Biochemist: Which surface of the target, a DUF695 domain-containing protein from Pseudomonadota, does this nanobody cover?

The target sequence is MAQAEDTWTVGKMNIMGKPVIYKFMSQLPDITIQKKLPWLTVISWKYDGSTNNGMPVSSDNKQMIALEDGLEEISGEESIYLPAYTATGNDLKEFVFYISDRDAFIDKLNESLSSHSSYPIEINFYKDEEWSDLTKLLYDFKGS

The starting nanobody is EVQLVESGGGLVQAGGSLRLSCVASGIPFLSGRLAWYRQPPGNERDWVATIVLSDPNYADSVKGRFTVSRDNAKNTLYLQMNSLEPEDTATYYCWDFRYNIWGQGTLVTVSS

Folding the sequences together gives this model.
Amino acid sequence: MAQAEDTWTVGKMNIMGKPVIYKFMSQLPDITIQKKLPWLTVISWKYDGSTNNGMPVSSDNKQMIALEDGLEEISGEESIYLPAYTATGNDLKEFVFYISDRDAFIDKLNESLSSHSSYPIEINFYKDEEWSDLTKLLYDFKGS
Amino acid sequence: EVQLVESGGGLVQAGGSLRLSCVASGIPFLSGRLAWYRQPPGNERDWVATIVLSDPNYADSVKGRFTVSRDNAKNTLYLQMNSLEPEDTATYYCWDFRYNIWGQGTLVTVSS
Repeated sequence: MAQAEDTWTVGKMNIMGKPVIYKFMSQLPDITIQKKLPWLTVISWKYDGSTNNGMPVSSDNKQMIALEDGLEEISGEESIYLPAYTATGNDLKEFVFYISDRDAFIDKLNESLSSHSSYPIEINFYKDEEWSDLTKLLYDFKGS
Repeated sequence: EVQLVESGGGLVQAGGSLRLSCVASGIPFLSGRLAWYRQPPGNERDWVATIVLSDPNYADSVKGRFTVSRDNAKNTLYLQMNSLEPEDTATYYCWDFRYNIWGQGTLVTVSS
């Protein structure tokens, strides 16, 4: 099957003197895909970065990788969600998605994480039909 | 256009209360990390309060008198200011860490 290659960019910003590392889609998906996925979804993990210049320590990072692995288990459900980026730094880790339906996403997330331990996350949904959040991120890194 | 707009400032007697609001437009959400700063007349901008998700932190000078909160459904950050003192006189700014943007400010004047 002929598919466009998915590409990801890693970028760094210094915000208030501390690093924030982003891993993000290198470009927006086709507009027809964007229209199917109007809900910006942010999974947020506040951690203690005080001993590591705002970055997660090893033990937190191991658990964040475990969560990310579970999130990737639902990646074959592209009619439900598309990963947009992660942001890590200054005591906050964010996993950001665009999804089609909030209840369906939560159901799939719970199914995928059913064998996982609890994670200290908060999940928030925002209507972003124009994909303005990822567009802003791409714009911010365009001039580097 | 991406903007933060503060409101709720004004003139108040010492001992009084005000509630400030910061509303975002042109962005889909206020980020998980938000802050209030203030700039007293002729001085530098000072940190007042930060909220990370639901966890607030305050400058020592405002602890017990000010409360920061957020309403994600309204895309709004709040600062409840009680027991105001003349030294609280300043222009108050909200700041969104994720988008690295500031509001235009709202003036609070506390008279003795």

Structural biologist: It covers a face of beta strands, with mixed hydrophobic and charged side chains, plus neighbouring loops and a helix. Every structure and change in binding here is a prediction, not a measurement. Numbering is sequential rather than by an antibody scheme.

Biochemist: Each round edits the baseline, the best design so far. What happens with R33G and L53N?

Structural biologist: The binder's R33, in CDR1, hydrogen-bonds to the backbone of target N90, while L53, in CDR2, rests against target S44, L92 and E122. The predicted effect is strongly negative. No reliable pose emerges, perhaps because two loops lose their footholds at once.

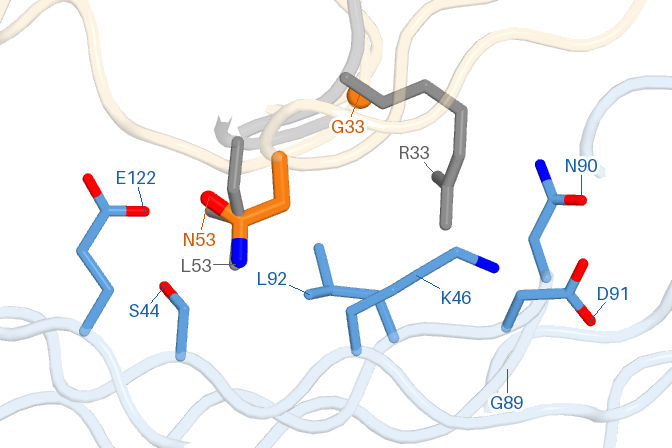
R33G and L53N near target G89, N90, L92 and E122, with old side chains gray, new ones orange and target residues blue. In every panel, a dashed line is a polar contact in that particular model; a bond that most other predictions lack is treated as absent in the text.

Biochemist: What about V52Q with L53Q?

Structural biologist: The binder's V52 touches target K46, beside the patch under L53. This variant is far less likely to bind, by the model, and cannot be placed with confidence. That stretch of CDR2 may need nonpolar side chains.

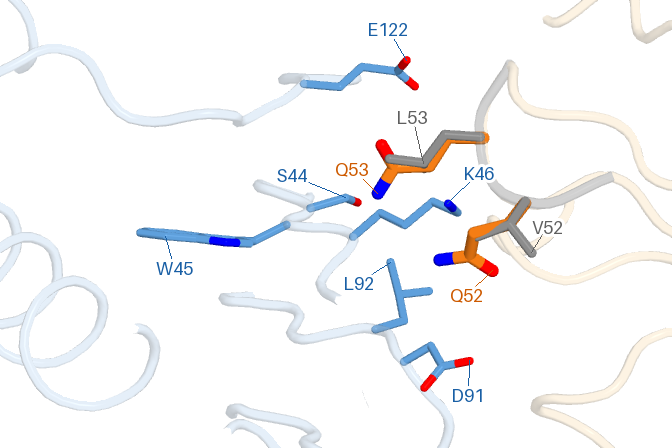
V52Q and L53Q laid onto the earlier pose, near target S44, K46, L92 and E122.

Biochemist: And L53M with D55S?

Structural biologist: Alongside the leucine's contacts, the binder's D55 forms a salt bridge with target K46. The pair is predicted to impair binding severely. No dependable pose remains; losing the charge or the leucine's branched shape could each be responsible.

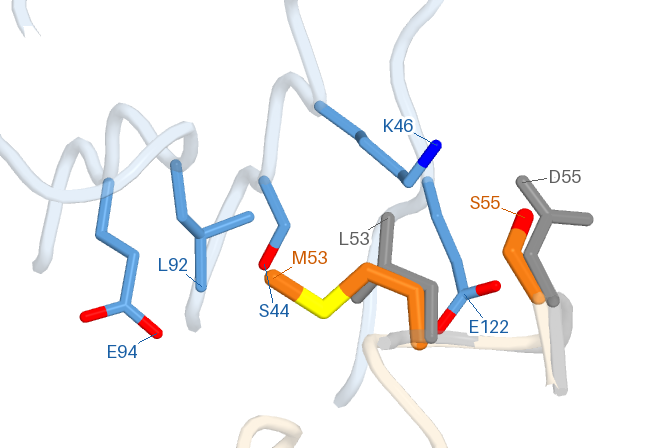
L53M and D55S superimposed on the earlier pose, beside target S44, K46, L92 and E122.

Biochemist: Moving to CDR3, what does W95K do?

Structural biologist: The tryptophan lies against target I15 and M16. The modelled interface deteriorates. The nanobody docks differently and the lysine finds no lasting partner, probably because a charged chain replaces a broad ring poorly on that hydrophobic patch.

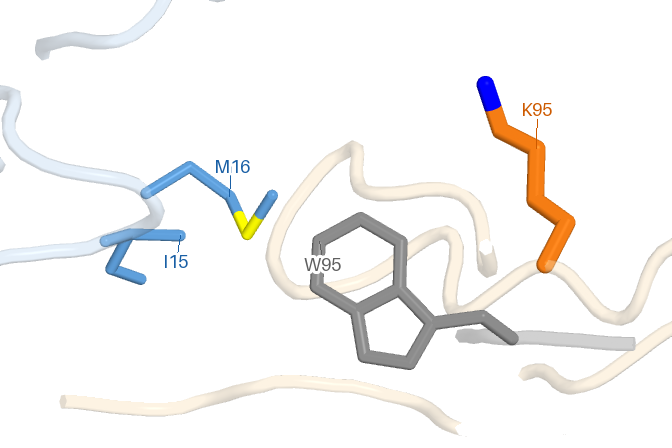
W95K with target I15 and M16.

Biochemist: How do D55L and F97G fare together?

Structural biologist: The aspartate pairs with target K46, and the phenylalanine, in CDR3, contacts target I15 and N90. By the model, binding becomes much less likely. The pose is unresolved, plausibly because a charge pair and an aromatic surface disappear together.

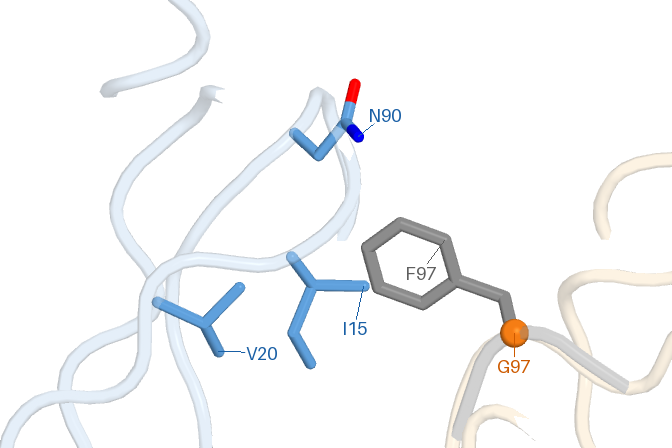
F97G laid onto the earlier pose, near target I15, V20 and N90.

Biochemist: What about G32A in CDR1?

Structural biologist: The glycine only grazes target L92 and E94. The predicted effect is large and negative, and no convincing pose is found. There may be no room for a methyl group, or the loop may need a backbone shape that favors glycine.

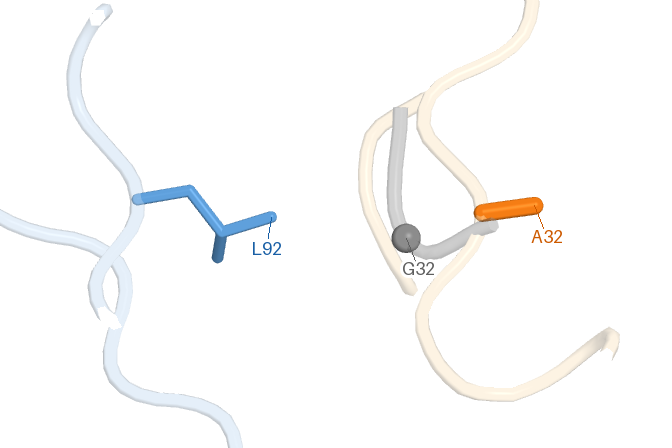
G32A overlaid on the earlier pose, next to target L92.

Biochemist: The next round combines F29Y and R98H. What happens?

Structural biologist: The binder's F29, in CDR1, sits on target L40, V42 and Y126. Its R98, in CDR3, touches and hydrogen-bonds to target Y85 and forms a salt bridge with target D133. The modelled interface improves greatly, and both edits enter the baseline.

The tyrosine keeps the same three partners, while the histidine hydrogen-bonds to target Y22, Y85 and D133 and lies against both rings. Elsewhere, binder R33 gains hydrogen bonds to the backbone of target G89 and L92, and binder T50 meets target M16 as binder W95 leaves its patch. A compact polar ring may fit here better than arginine, though neither edit is tested alone.

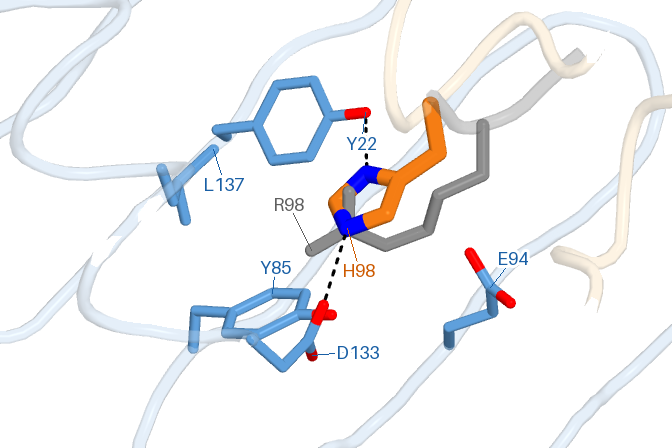
R98H among target Y22, Y85, E94 and D133.

Biochemist: From that baseline, what do D55N and F97I do?

Structural biologist: The aspartate still pairs with target K46, and the phenylalanine now rests on target I15 and M16. These edits are predicted to impair binding. The pose shifts: the asparagine bonds to the backbone of target K127, the isoleucine merely brushes target L92 and E94, and binder N72 loses a hydrogen bond to target E122. The new contacts seem a poor exchange for the salt bridge and ring packing.

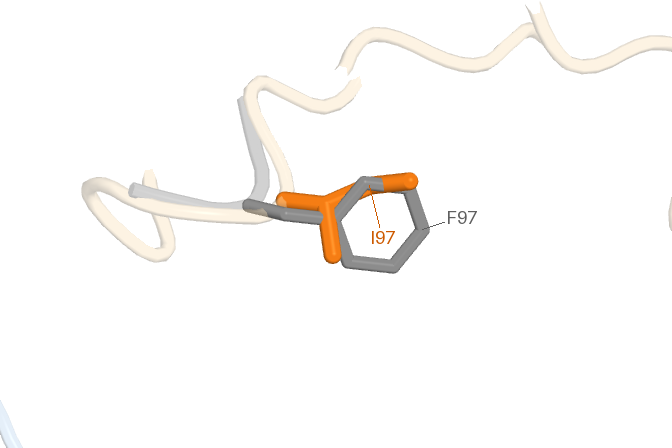
F97I, with the old binder laid onto the new pose and no target residue close enough to draw.

Biochemist: And L30I?

Structural biologist: This CDR1 leucine has no persistent contact with the target. The variant is much less likely to bind, by the model. The isoleucine has no persistent contact either. Binder Y37 and W95 pick up target M16, W95 also regaining I15, while binder T50 loses M16 and binder L53 and N72 lose target E122. Branching nearer the backbone might reshape the loop, but local contacts do not explain the result.

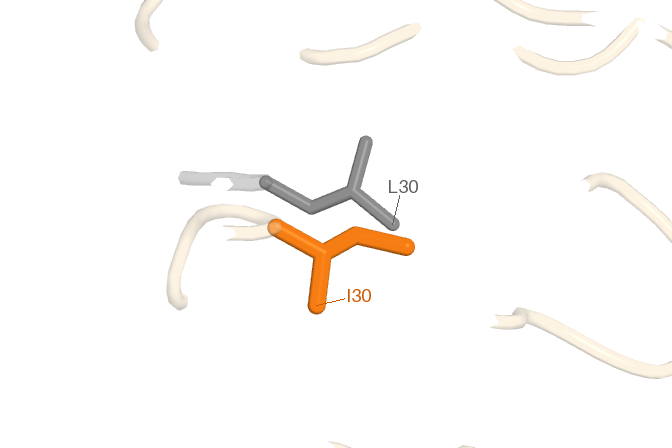
L30I, with no target residue near enough to show.

Biochemist: What comes of L53N with D55E?

Structural biologist: The leucine covers target S44, L92 and E122, and the aspartate pairs with target K46. The predicted effect is heavily negative, with no trustworthy pose. The charge is retained, so lost hydrophobic packing or the acid's longer reach may be the trouble.

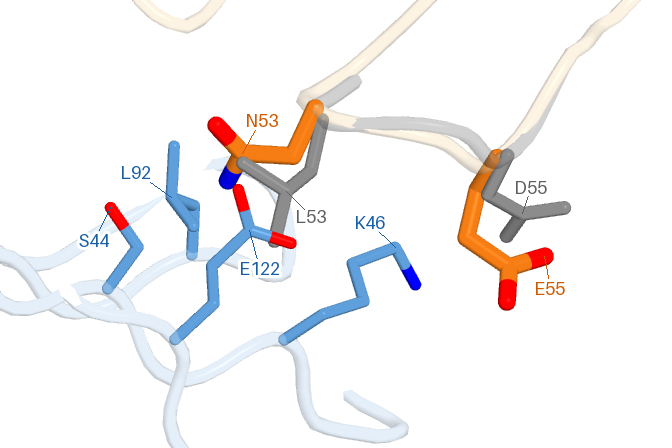
L53N and D55E laid onto the earlier pose, by target S44, K46, L92 and E122.

Biochemist: How about S31M in CDR1?

Structural biologist: The serine has no regular partner on the target. The modelled interface deteriorates sharply. Methionine reaches target Y126, and binder R33 and W95 recover their starting contacts, but binder T50 loses target M16 and binder L53 loses target E122. The added bulk may disturb how the other loops sit.

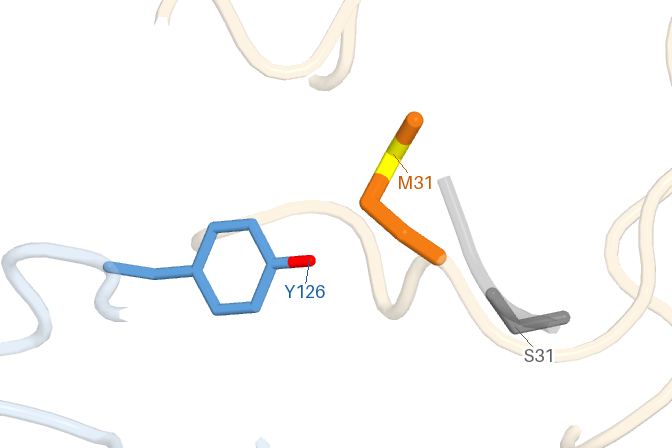
S31M beside target Y126.

Biochemist: What if G32E accompanies L53N?

Structural biologist: The glycine skims target L92 and E94, next to the leucine's patch on the strands. The combination is predicted to impair binding greatly. The nanobody adopts another pose, with both new residues against S132 in the target's helix. A glutamate near target E94 could cause crowding and repulsion, although the leucine is lost too.

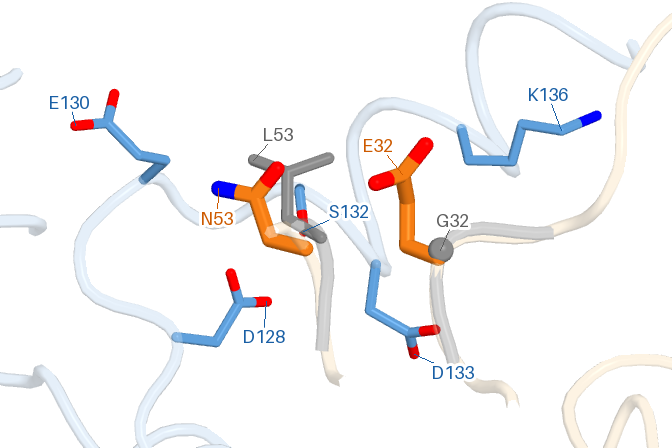
G32E and L53N near target D128, S132 and D133, with the old binder laid onto the new pose.

Biochemist: What does Y29N do?

Structural biologist: The tyrosine lies across target L40, V42 and Y126. The model makes binding far less likely and settles on no clear pose. Phenylalanine and tyrosine both cover this patch, so small, polar asparagine probably lacks the necessary nonpolar surface.

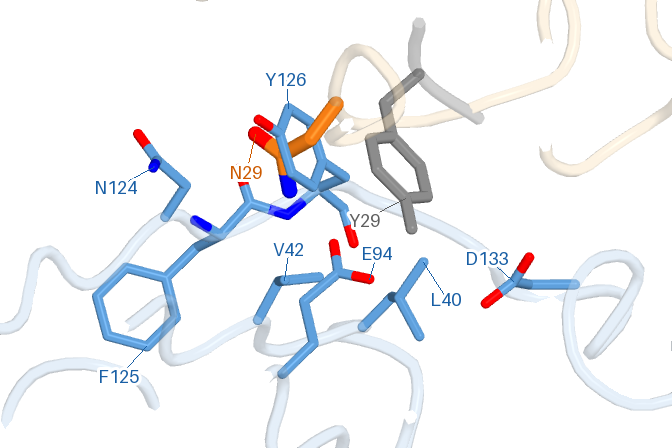
Y29N superimposed on the earlier pose, facing target L40, V42 and Y126.

Biochemist: And G32A together with L53N?

Structural biologist: Both original residues meet target L92, the glycine only lightly, and the leucine also touches target S44 and E122. The modelled interface deteriorates badly. In a different pose, both replacements contact target S132, and the asparagine hydrogen-bonds to target E130. Alanine is uncharged, which suggests that repulsion is not needed to displace this pair.

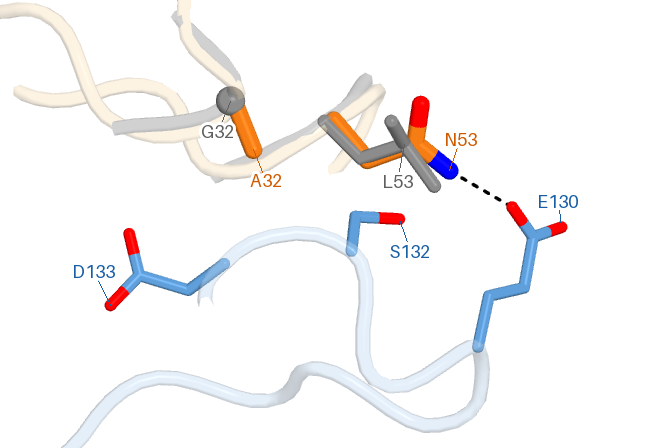
G32A and L53N near target E130, S132 and D133, with the old binder overlaid on the new pose.

Biochemist: What about D55Y by itself?

Structural biologist: The aspartate both leans on target K46 and pairs with its charge. The predicted effect is negative. Tyrosine still touches that lysine but cannot form the salt bridge, suggesting that the charge contributes beyond simple contact.

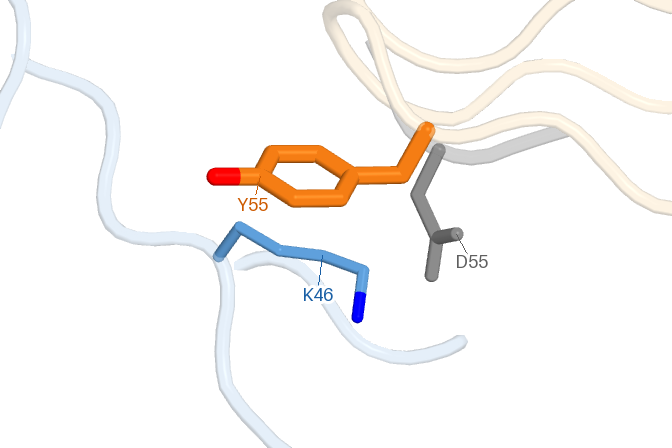
D55Y next to target K46.

Biochemist: How does the round with R33Y and T50S go?

Structural biologist: The arginine contacts target V20 and L92, bonds to the backbone of target G89 and L92, and forms a salt bridge with target E94. The threonine, in CDR2, touches target M16. Together the edits are predicted to impair binding severely, and the pose is uncertain. Tyrosine probably cannot reproduce the arginine's network, and serine's missing methyl group may also matter.

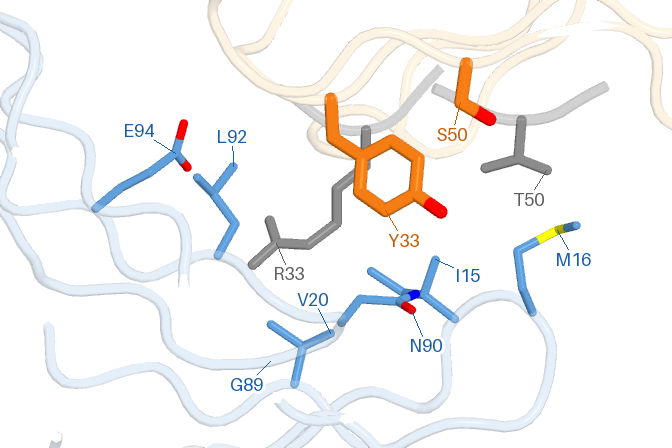
R33Y and T50S with target M16, V20, G89, L92 and E94.

Biochemist: What happens with P28G?

Structural biologist: This CDR1 proline nestles against target L40 and D128. The variant is far less likely to bind, by the model, and has no reliable placement. Glycine removes the ring and frees the backbone, which may unsettle the neighbouring binder Y29.

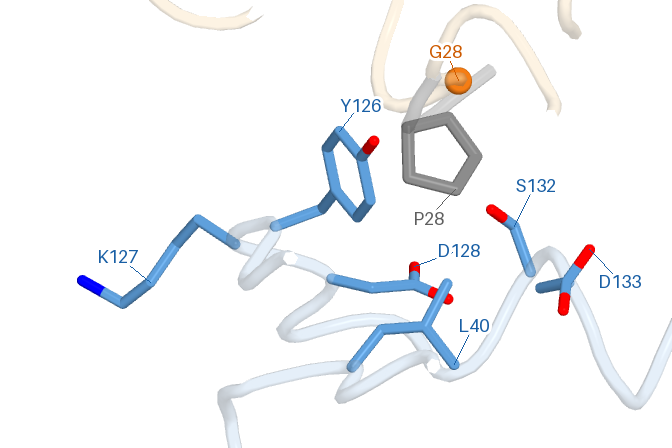
P28G near target L40, Y126, D128 and D133.

Biochemist: And Y99R in CDR3?

Structural biologist: The tyrosine rests on target D133 and K136, hydrogen-bonding to the former and, through its backbone, to the latter. The edit is predicted to improve binding and joins the baseline. The pose shifts, and the arginine forms a salt bridge with target D133. Binder V2 meets target K136, the backbone of binder G32 bonds to target E94, and binder R33 trades target G89 and L92 for the backbone of N90. A positive partner probably suits the acidic D133, though the rearrangement may contribute.

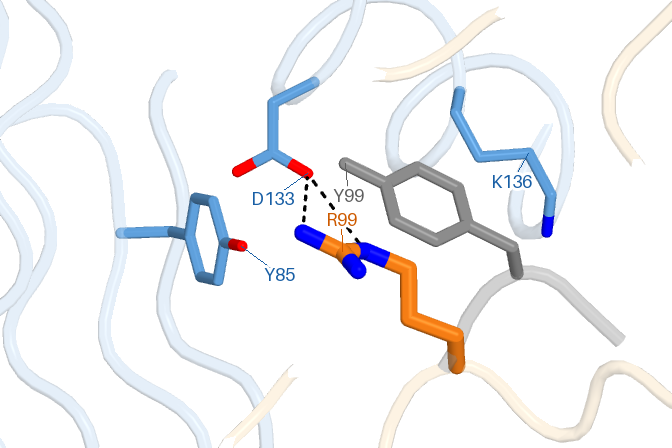
Y99R with target Y85, D133 and K136.

Biochemist: Which design comes out best overall?

Structural biologist: The one carrying F29Y, R98H and Y99R. By the model, it is far more likely to bind than the starting nanobody, and its interface is predicted with confidence.

Its sequence is EVQLVESGGGLVQAGGSLRLSCVASGIPYLSGRLAWYRQPPGNERDWVATIVLSDPNYADSVKGRFTVSRDNAKNTLYLQMNSLEPEDTATYYCWDFHRNIWGQGTLVTVSS

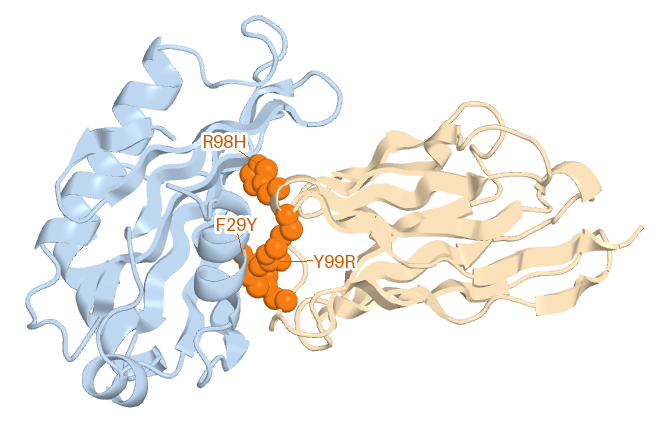
The whole final complex, with the target pale blue, the binder pale orange and the side chains of F29Y, R98H and Y99R as orange spheres.

Biochemist: So what does this target want from a binder?

Structural biologist: In CDR1, the predictions favor proline at 28, an aromatic ring at 29 over target L40, V42 and Y126, glycine at 32, and arginine at 33 reaching the target backbone around N90. In CDR2, they favor valine at 52 and leucine at 53 near target L92, with aspartate at 55 facing target K46.

In CDR3, they favor aromatics at 95 and 97 around target I15, and arginine at 99 for target D133. Histidine at 98 ends up against target V20 and A87, hydrogen-bonding to target E94 and the backbone of G89 and L92. The preferences at binder positions 33, 52, 53, 97 and 98 are less certain, since they rest on paired edits.

The predictions argue against enlarging the binder's G32, making its hydrophobic contacts polar, or removing the charge at 55. They also favor keeping its L30 and S31, where edits prove costly even though neither original residue steadily touches the target.